# Mutation series on a minibinder against GrpE

Target, protein GrpE from Bacteria candidate phyla: MKTKKATDETKKAKQLEDQLKRALADYHNLEKRIEEERKLLTALSSAIVVEKFLPVLDNLQNAQKHLKDEGLEIVIKQFRDILATERVEEVEAEGAQFDPNLHEATGVEQGENDNLVVRVVRKGYKINDKVLRPAQVVVSRKSVDQKAAAKGPLRSEASEPRSDDEREEKAAAFGEPRH

Starting design, a 67-residue minibinder: SPMIERVIRIMREAIKEAEDAIEYLLKHIEEYPEYQSLVNAHTAAATGLRKALAILERRLAEERAAQ

Computed backbone of the complex, before any changes:
């Protein structure tokens, strides 16, 4: 036989139990989030190390265009296999719609489509859903303002070949500080 | 070739960085066993880079002998 006081105590006890259950659920959700963050930080540490090797891979691939050495091709493939093991994927670029989250436009060409990636200047890479570096690309436009296109693409291309001297090359390769 | 010389220098620096990273990771492997996968990745990269370096150095020497 319950009195009003006993019913109130039972209701308070249930409220406290519900609060405890909620706190335990929040604690477990926090633990899950912390573990997910730890896994992400571990992956990012590996990605930072892999990111340092991307310029080396670029230089090997460029040298291989000229050397066409079977031994270098094997090494380049082994390096790509290391990237895949670390879950690093090449950013999809050639033939794709330009996406500023994945691509960096370094030039524009007249073509049949607006904002279509027509050429990859430098490969981009991502790990999971995080972009390590964007692909450097040339995009198409149906109608290119000749003044804008001449200033943009020509200026960029003219600067890059002559500015490939030893100082810029060192800065591009391993980040010698440029002030 | 200045291109080959530049690539050789870049590769030597990358190999040194990889080997230094391996040394650091192994020093701490008992505290952080998950570092083993990073050791393996750097080791594979350094091994591949040393193979490529040997090829490039040979090609550079051949180029200089032909001049």
């Amino acid at each position: 036989m319950k009195t009003k006081k006993a019913t109130d105590e039972t209701k308070k006890a249930k409220q406290l139990e519900d609060q405890l259950k909620r706190a335990l659920a929040d604690y477990h959700n926090l633990e899950k989030r912390i573990e997910e963050e730890r896994k992400l930080l571990t992956a990012l540490s590996s990605a930072i190390v892999v990111e340092k090797f991307l310029p080396v891979l670029d230089n090997l691939q460029n040298a291989q265009k000229h050397l066409k050495d079977e031994g270098l091709e094997i090494v380049i493939k082994q390096f790509r296999d290391i990237l895949a093991t670390e879950r690093v994927e090449e950013v999809e670029a050639e033939g794709a719609q330009f996406d500023p989250n994945l691509h960096e436009a370094t030039g524009v060409e007249q073509g049949e489509n607006d904002n279509l990636v027509v050429r990859v200047v430098r490969k981009g890479y991502k790990i999971n859903d995080k972009v390590l570096r964007p692909a450097q690309v040339v995009v198409s436009r149906k109608s290119v303002d000749q003044k804008a296109a001449a200033k943009g693409p020509l200026r960029s291309e003219a600067s890059e070949p002559r500015s490939d001297d030893e100082r810029e090359e060192k800065a591009a390769a391993f980040g010698e500080p440029r002030h | 070739s200045p291109m080959i010389e530049r690539v050789i220098r870049i590769m030597r620096e990358a190999i040194k960085e990889a080997e230094d990273a391996i040394e650091y990771l192994l020093k701490h492997i008992e505290e952080y066993p998950e570092y083993q996968s990073l050791v393996n990745a750097h080791t594979a990269a350094a091994t591949g880079l040393r193979k490529a370096l040997a090829i490039l150095e040979r090609r550079l020497a051949e180029e200089r002998a032909a001049q």

The site is a largely hydrophobic helical surface of GrpE that includes Val49, Phe53, Val56, Leu60, Val75 and Ile82, with the acidic Asp69 in a loop at one end. The binder lays two helices against it, with Met3, Val7, Ile10 and Met11 among the contacts from helix 1, and Leu38, His42, Ala45, Leu49, Ile55 and Arg59 among those from helix 2.

Every structure and every effect on binding here is computed, and none is measured. Each variant is built on the current lead and compared with it, beginning with the starting design.

## p.Ile55Leu

Binder Ile55, in helix 2, rests against target Gly71. With leucine in its place, predicted binding is reduced. The variant has no reliably modelled binding mode, so its contacts cannot be read. The two side chains are isomers, which suggests that shape matters beside this glycine.

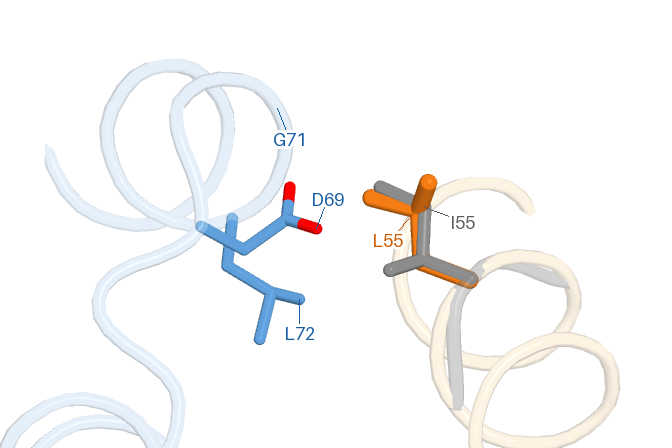
Position 55 with p.Ile55Leu overlaid on the lead's pose, showing the old side chain in gray, the new one in orange, and target Asp69, Gly71 and Leu72 in blue. In every panel, a dashed line is a polar contact in that particular model; the text counts only contacts that most of the models share.

## p.Ala44Met

Methionine replaces binder Ala44, a helix 2 residue that touches target Ile82. Predicted binding is essentially unchanged, and the mutation is not kept. The longer side chain still meets only Ile82, so its extra length apparently finds little more surface to cover.

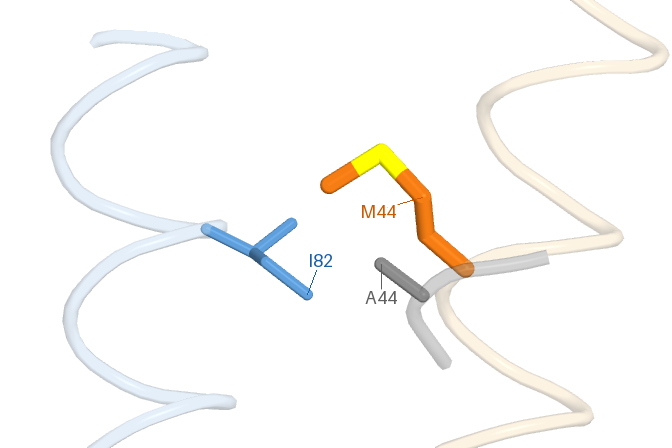
The p.Ala44Met mutation beside target Ile82.

## p.Ala45Leu

The next binder residue, Ala45, contacts target Phe53 and becomes leucine. This variant is predicted to bind much more tightly and becomes the current lead. Leu45 keeps target Phe53 and also reaches Phe79 and Ile82, although binder Ala18 loses its contact with Phe53. Leucine probably fills a hydrophobic hollow that the methyl group of alanine leaves open, burying nonpolar surface on both partners.

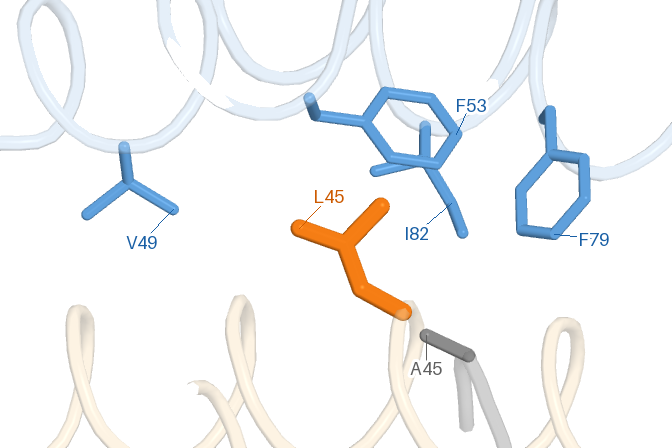
The p.Ala45Leu mutation among target Val49, Phe53, Phe79 and Ile82.

## p.Tyr35Gln

Binder Tyr35, near the start of helix 2, has no consistent contact with the target. Changing it to glutamine leaves predicted binding about the same. Gln35 now touches target Leu41, but this peripheral contact seems to add little, and the lead retains tyrosine.

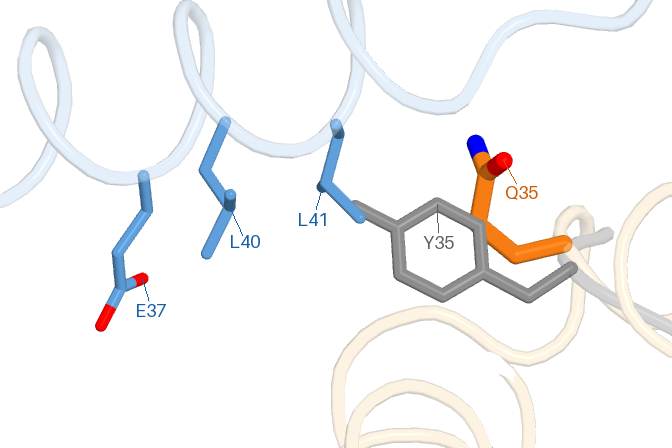
The p.Tyr35Gln mutation with target Glu37, Leu40 and Leu41.

## p.Met11Gly

Glycine removes the side chain of binder Met11, which lies against target Leu60 from helix 1. The mutation is predicted to destabilize the complex. Gly11 only grazes target Val56. Binder Val7 picks up target Leu60 and binder Ala41 meets target Glu86, while the salt bridge from binder Arg58 to target Asp69 disappears. Likely causes are the missing hydrophobic bulk and the tendency of glycine to loosen a helix.

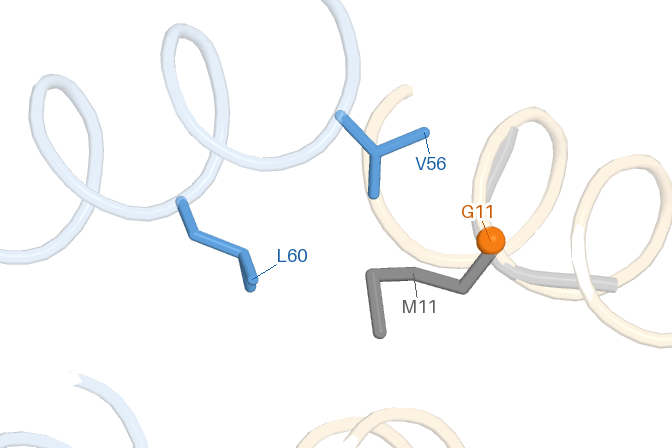
The p.Met11Gly mutation near target Val56 and Leu60.

## p.Leu25Arg/p.Ala41Thr/p.Arg58Glu

In the lead, Leu25 of helix 1 has no stable target contact, Ala41 brushes target Glu86, and Arg58 pairs with target Asp69. Together, the mutations greatly reduce predicted binding.

Thr41 hydrogen-bonds to target Glu86, while Arg25 and Glu58 hold no target partner. Binder Ala14, Ala52 and Arg59 gain contacts, but binder Ile10 loses target Val56. Glu58 may repel the like-charged Asp69, or Arg25 may disturb the binder's own packing. The individual effects cannot be separated.

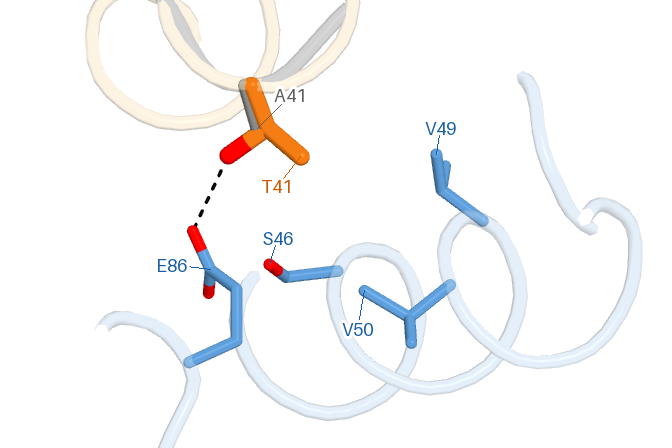
The p.Ala41Thr mutation with target Ser46, Val49, Val50 and Glu86, the lead overlaid on the variant's pose.

## p.His28Leu

Leucine takes the place of binder His28, a helix 1 residue without a lasting target contact. The variant is predicted to bind more weakly. Leu28 does not engage the target either, and binder Ala14 gains a contact with target Phe53. These contacts do not explain the decline.

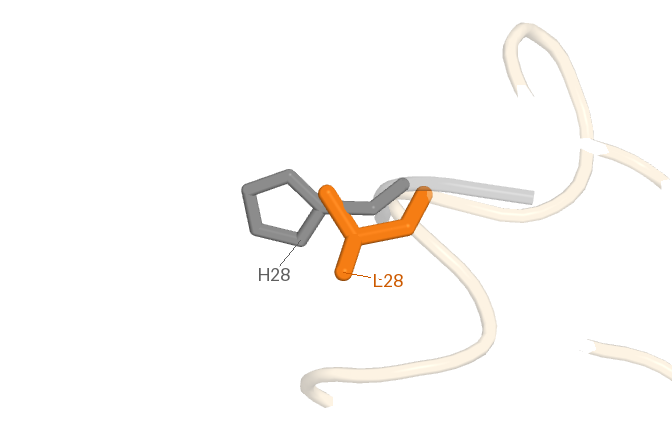
The p.His28Leu mutation, with the lead overlaid on the variant's pose and no target residue near enough to draw.

## p.His42Phe

Binder His42 sits against target Val49 from helix 2 and is exchanged for phenylalanine. Predicted binding is sharply reduced. Phe42 touches target Val49 and Phe53, and binder Ala14 and Ala18 also gain Phe53. However, binder Leu38 loses target Ser45, and binder Arg59 loses target Leu67. The larger, nonpolar ring may shift how the helices sit, adding local contacts at the expense of the overall fit.

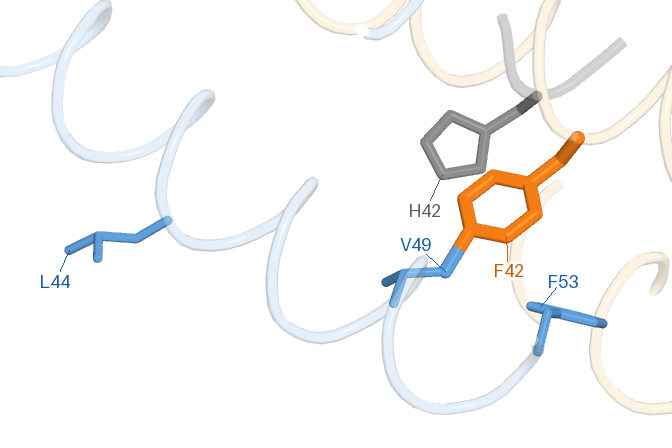
The p.His42Phe mutation with target Leu44, Val49 and Phe53.

## p.Arg59Lys

Binder Arg59, late in helix 2, touches target Leu67 and forms a salt bridge with target Asp69. Lysine here makes no appreciable difference to predicted binding, so arginine stays. Lys59 keeps both partners, which probably accounts for the tolerance. Elsewhere, binder Leu56 gains target Leu72, and binder Arg58 loses its own bridge to Asp69.

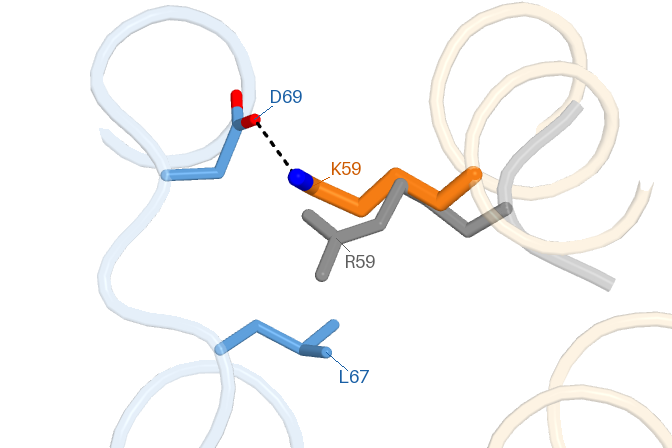
The p.Arg59Lys mutation beside target Leu67 and Asp69.

## p.Met3Ser/p.Tyr35Lys/p.Ile55Ser

In the current lead, Met3 of helix 1 contacts target Ala63 and His66, Tyr35 has no regular partner, and Ile55 covers target Gly71 and Leu72. The combination is predicted to destabilize the complex severely. The binder cannot be placed with confidence, leaving its new contacts unknown. Small, polar serines plausibly remove hydrophobic packing at this end of the site. That fits the sensitivity of position 55 to leucine, though no single mutation is isolated here.

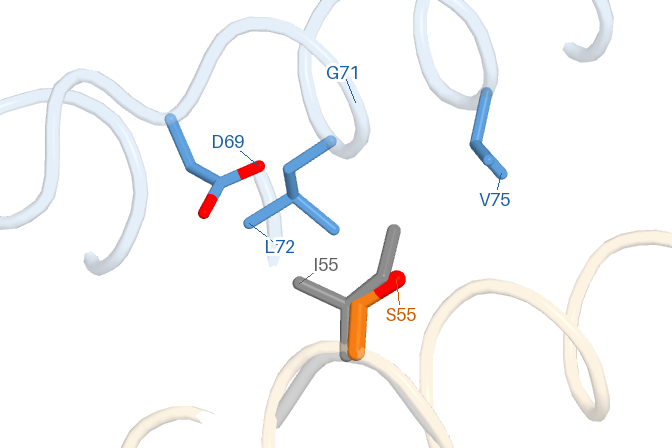
The p.Ile55Ser mutation overlaid on the lead's pose, with target Asp69, Gly71, Leu72 and Val75.

## p.His42Asn

Asparagine replaces binder His42, the helix 2 residue that rests on target Val49. Predicted binding is roughly unchanged, and the lead keeps histidine. Asn42 makes only glancing contact with Val49. Taken with the phenylalanine variant, this suggests that close packing here adds little, and that a smaller polar residue is easier to accommodate than a larger nonpolar ring.

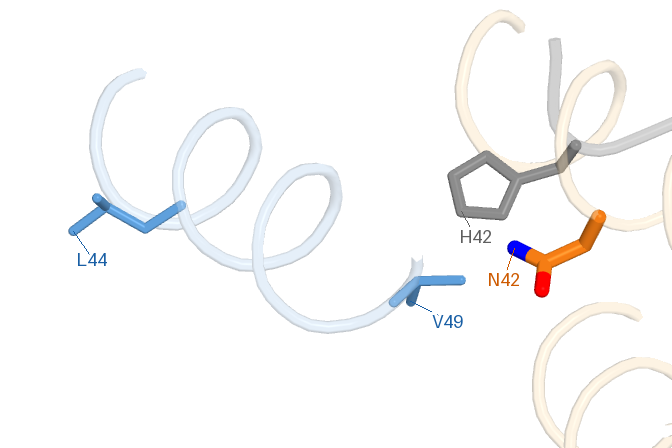
The p.His42Asn mutation with target Leu44 and Val49.

## p.Leu25Val/p.Ala44Leu/p.Ala52Arg

Binder Leu25 lies outside the interface, while Ala44 and Ala52 of helix 2 touch target Ile82 and Leu60, respectively. This variant is predicted to bind far more weakly, and no dependable pose emerges. Arg52 is a reasonable suspect, since it brings a long, charged side chain to a spot where alanine meets hydrophobic surface, and position 44 has already tolerated methionine. Val25 and Leu44 could still contribute.

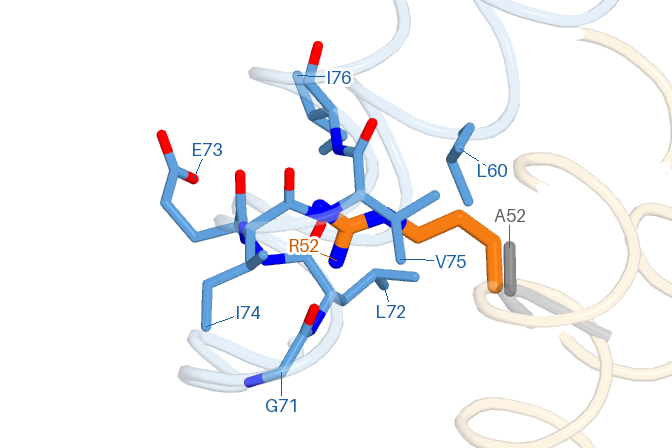
The p.Ala52Arg mutation overlaid on the lead's pose, with target residues including Leu60, Leu72, Val75 and Ile76.

## p.Glu31Trp/p.Leu38Tyr/p.Lys51Ser

Binder Glu31, in helix 1, has no persistent target contact. In helix 2, Leu38 lies on target Ser45 and Ser46, and Lys51 skims target Val75 and Gln78. With all three changed, predicted binding is reduced.

Trp31 finds no partner, Tyr38 keeps only target Ser45, and Ser51 lightly touches target Val75. Binder Leu45 also loses target Phe79. The bulkier tyrosine might nudge helix 2 out of its seat, but the other mutations may share responsibility.

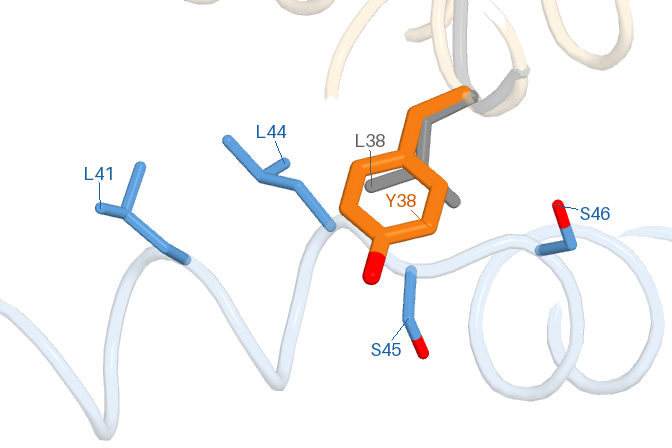
The p.Leu38Tyr mutation with target Leu41, Leu44, Ser45 and Ser46, the lead overlaid on the variant's pose.

## p.Ala21Glu/p.Leu25Val/p.Tyr35Phe

None of binder Ala21, Leu25 or Tyr35 contacts the target consistently. Replacing them with glutamate, valine and phenylalanine reduces predicted binding by a large margin. The new residues also lack stable target contacts, and binder Leu38 loses target Ser46, which hardly explains so large an effect. The binder's own fold may be disturbed, as valine suits a helix less well than leucine and glutamate is costly to bury.

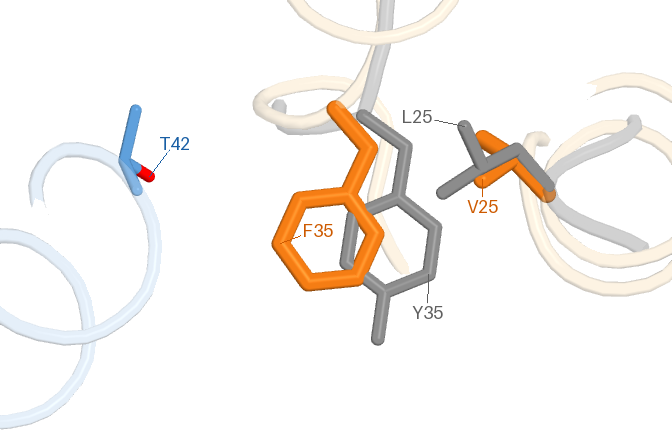
The p.Tyr35Phe and p.Leu25Val mutations with target Thr42, the lead overlaid on the variant's pose.

## p.Leu49Met

Binder Leu49, one helical turn from Leu45, contacts target Phe53 and Phe79. Methionine at this position is predicted to stabilize the complex, and the variant becomes the current lead. Met49 keeps the same aromatic partners, while binder Leu56 gains target Leu72. The flexible, unbranched side chain probably adapts better to the rings.

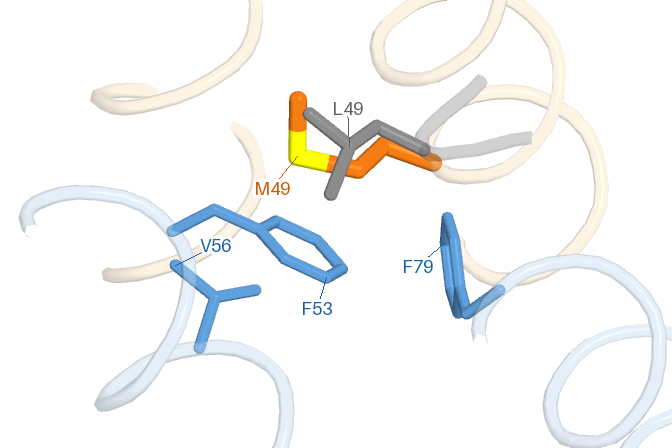
The p.Leu49Met mutation with target Phe53, Val56 and Phe79.

## p.Met3Glu/p.Met11Ile/p.Ala66Lys

Binder Met3 touches target Ala63 and His66, Met11 touches target Leu60, and Ala66, near the binder's C-terminus, has no regular partner. Predicted binding is about level with the lead, and the mutations are not carried forward.

Glu3 keeps target Ala63 and hydrogen-bonds to His66, while Ile11 only brushes target Val56. Binder Met49 and Ala52 gain target Val56 and Leu60, respectively, so gains and losses may cancel. Ile11 gives up Leu60 just as Gly11 does, suggesting that this contact alone does not explain the cost of glycine.

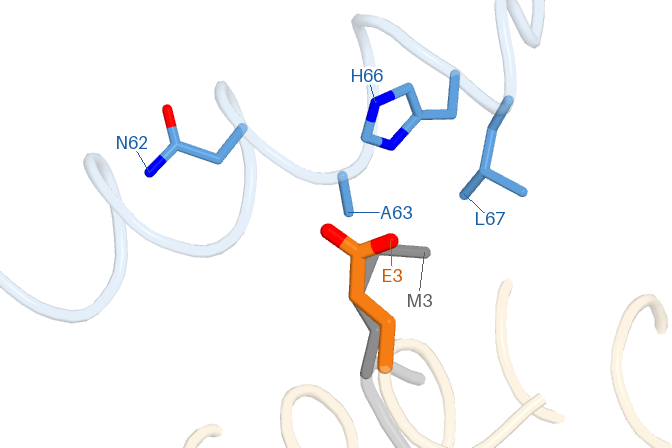
The p.Met3Glu mutation with target Asn62, Ala63, His66 and Leu67.

## p.Ser37His/p.Ala41Leu/p.Arg59Leu

Along binder helix 2, Ser37 has no lasting target contact, Ala41 just reaches target Glu86, and Arg59 touches target Leu67 while pairing with Asp69. Predicted binding is improved, and this variant becomes the current lead.

His37 hydrogen-bonds to target Glu86, and Leu41 spans target Ser46, Val49 and Glu86. Leu59 loses the salt bridge but rests against target Leu67 and Asp69. Binder Met3, Glu34 and Ala52 gain target Leu67, Arg38 and Leu60, respectively. Fuller coverage near Glu86 plausibly outweighs the lost charge pair, although the credit belongs to the set.

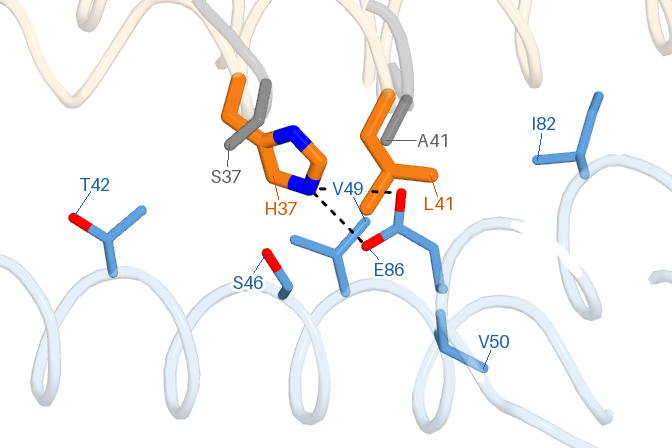
The p.Ala41Leu and p.Ser37His mutations with target residues including Ser46, Val49, Ile82 and Glu86.

## The resulting design

The best design carries p.Ser37His/p.Ala41Leu/p.Ala45Leu/p.Leu49Met/p.Arg59Leu. Its interface is confidently modelled, and it is predicted to bind much more tightly than the starting design.

Final sequence: SPMIERVIRIMREAIKEAEDAIEYLLKHIEEYPEYQHLVNLHTALATGMRKALAILERLLAEERAAQ

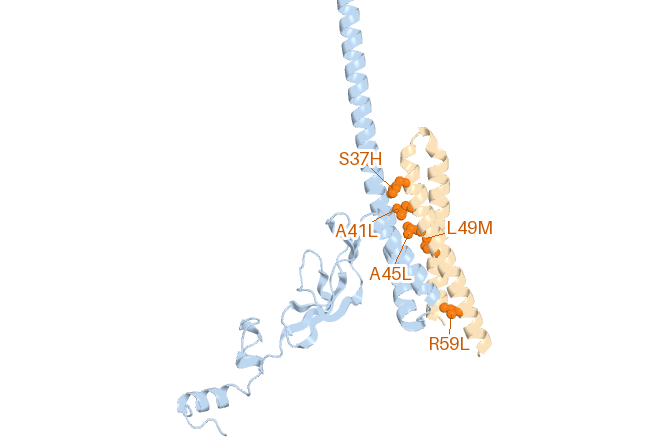
The whole final complex, with GrpE in pale blue, the binder in pale orange, and side chains that differ from the start as orange spheres.

## What GrpE wants from a binder

The predictions favor well-fitted hydrophobic side chains against target Phe53, Phe79 and Ile82. Leucine at binder position 45 gives the largest predicted gain, and methionine at 49 adds to it. Binder His37, Leu41 and Leu59 are favored as a group, and a positive charge at 59 appears dispensable.

Around this core, the predictions favor isoleucine at binder position 55, against target Gly71 and Leu72, and a modest polar residue, histidine or asparagine, at 42. Position 11 appears to need a substantial nonpolar side chain. Combined mutations give less direct support for keeping binder Leu38, Ala52 and Arg58.

The predictions argue against phenylalanine at 42, glycine at 11 and leucine at 55, and more tentatively against arginine at 52 or an acidic residue facing target Asp69. They also favor preserving binder His28 and possibly Ala21 and Leu25, since changes away from the interface can still weaken predicted binding.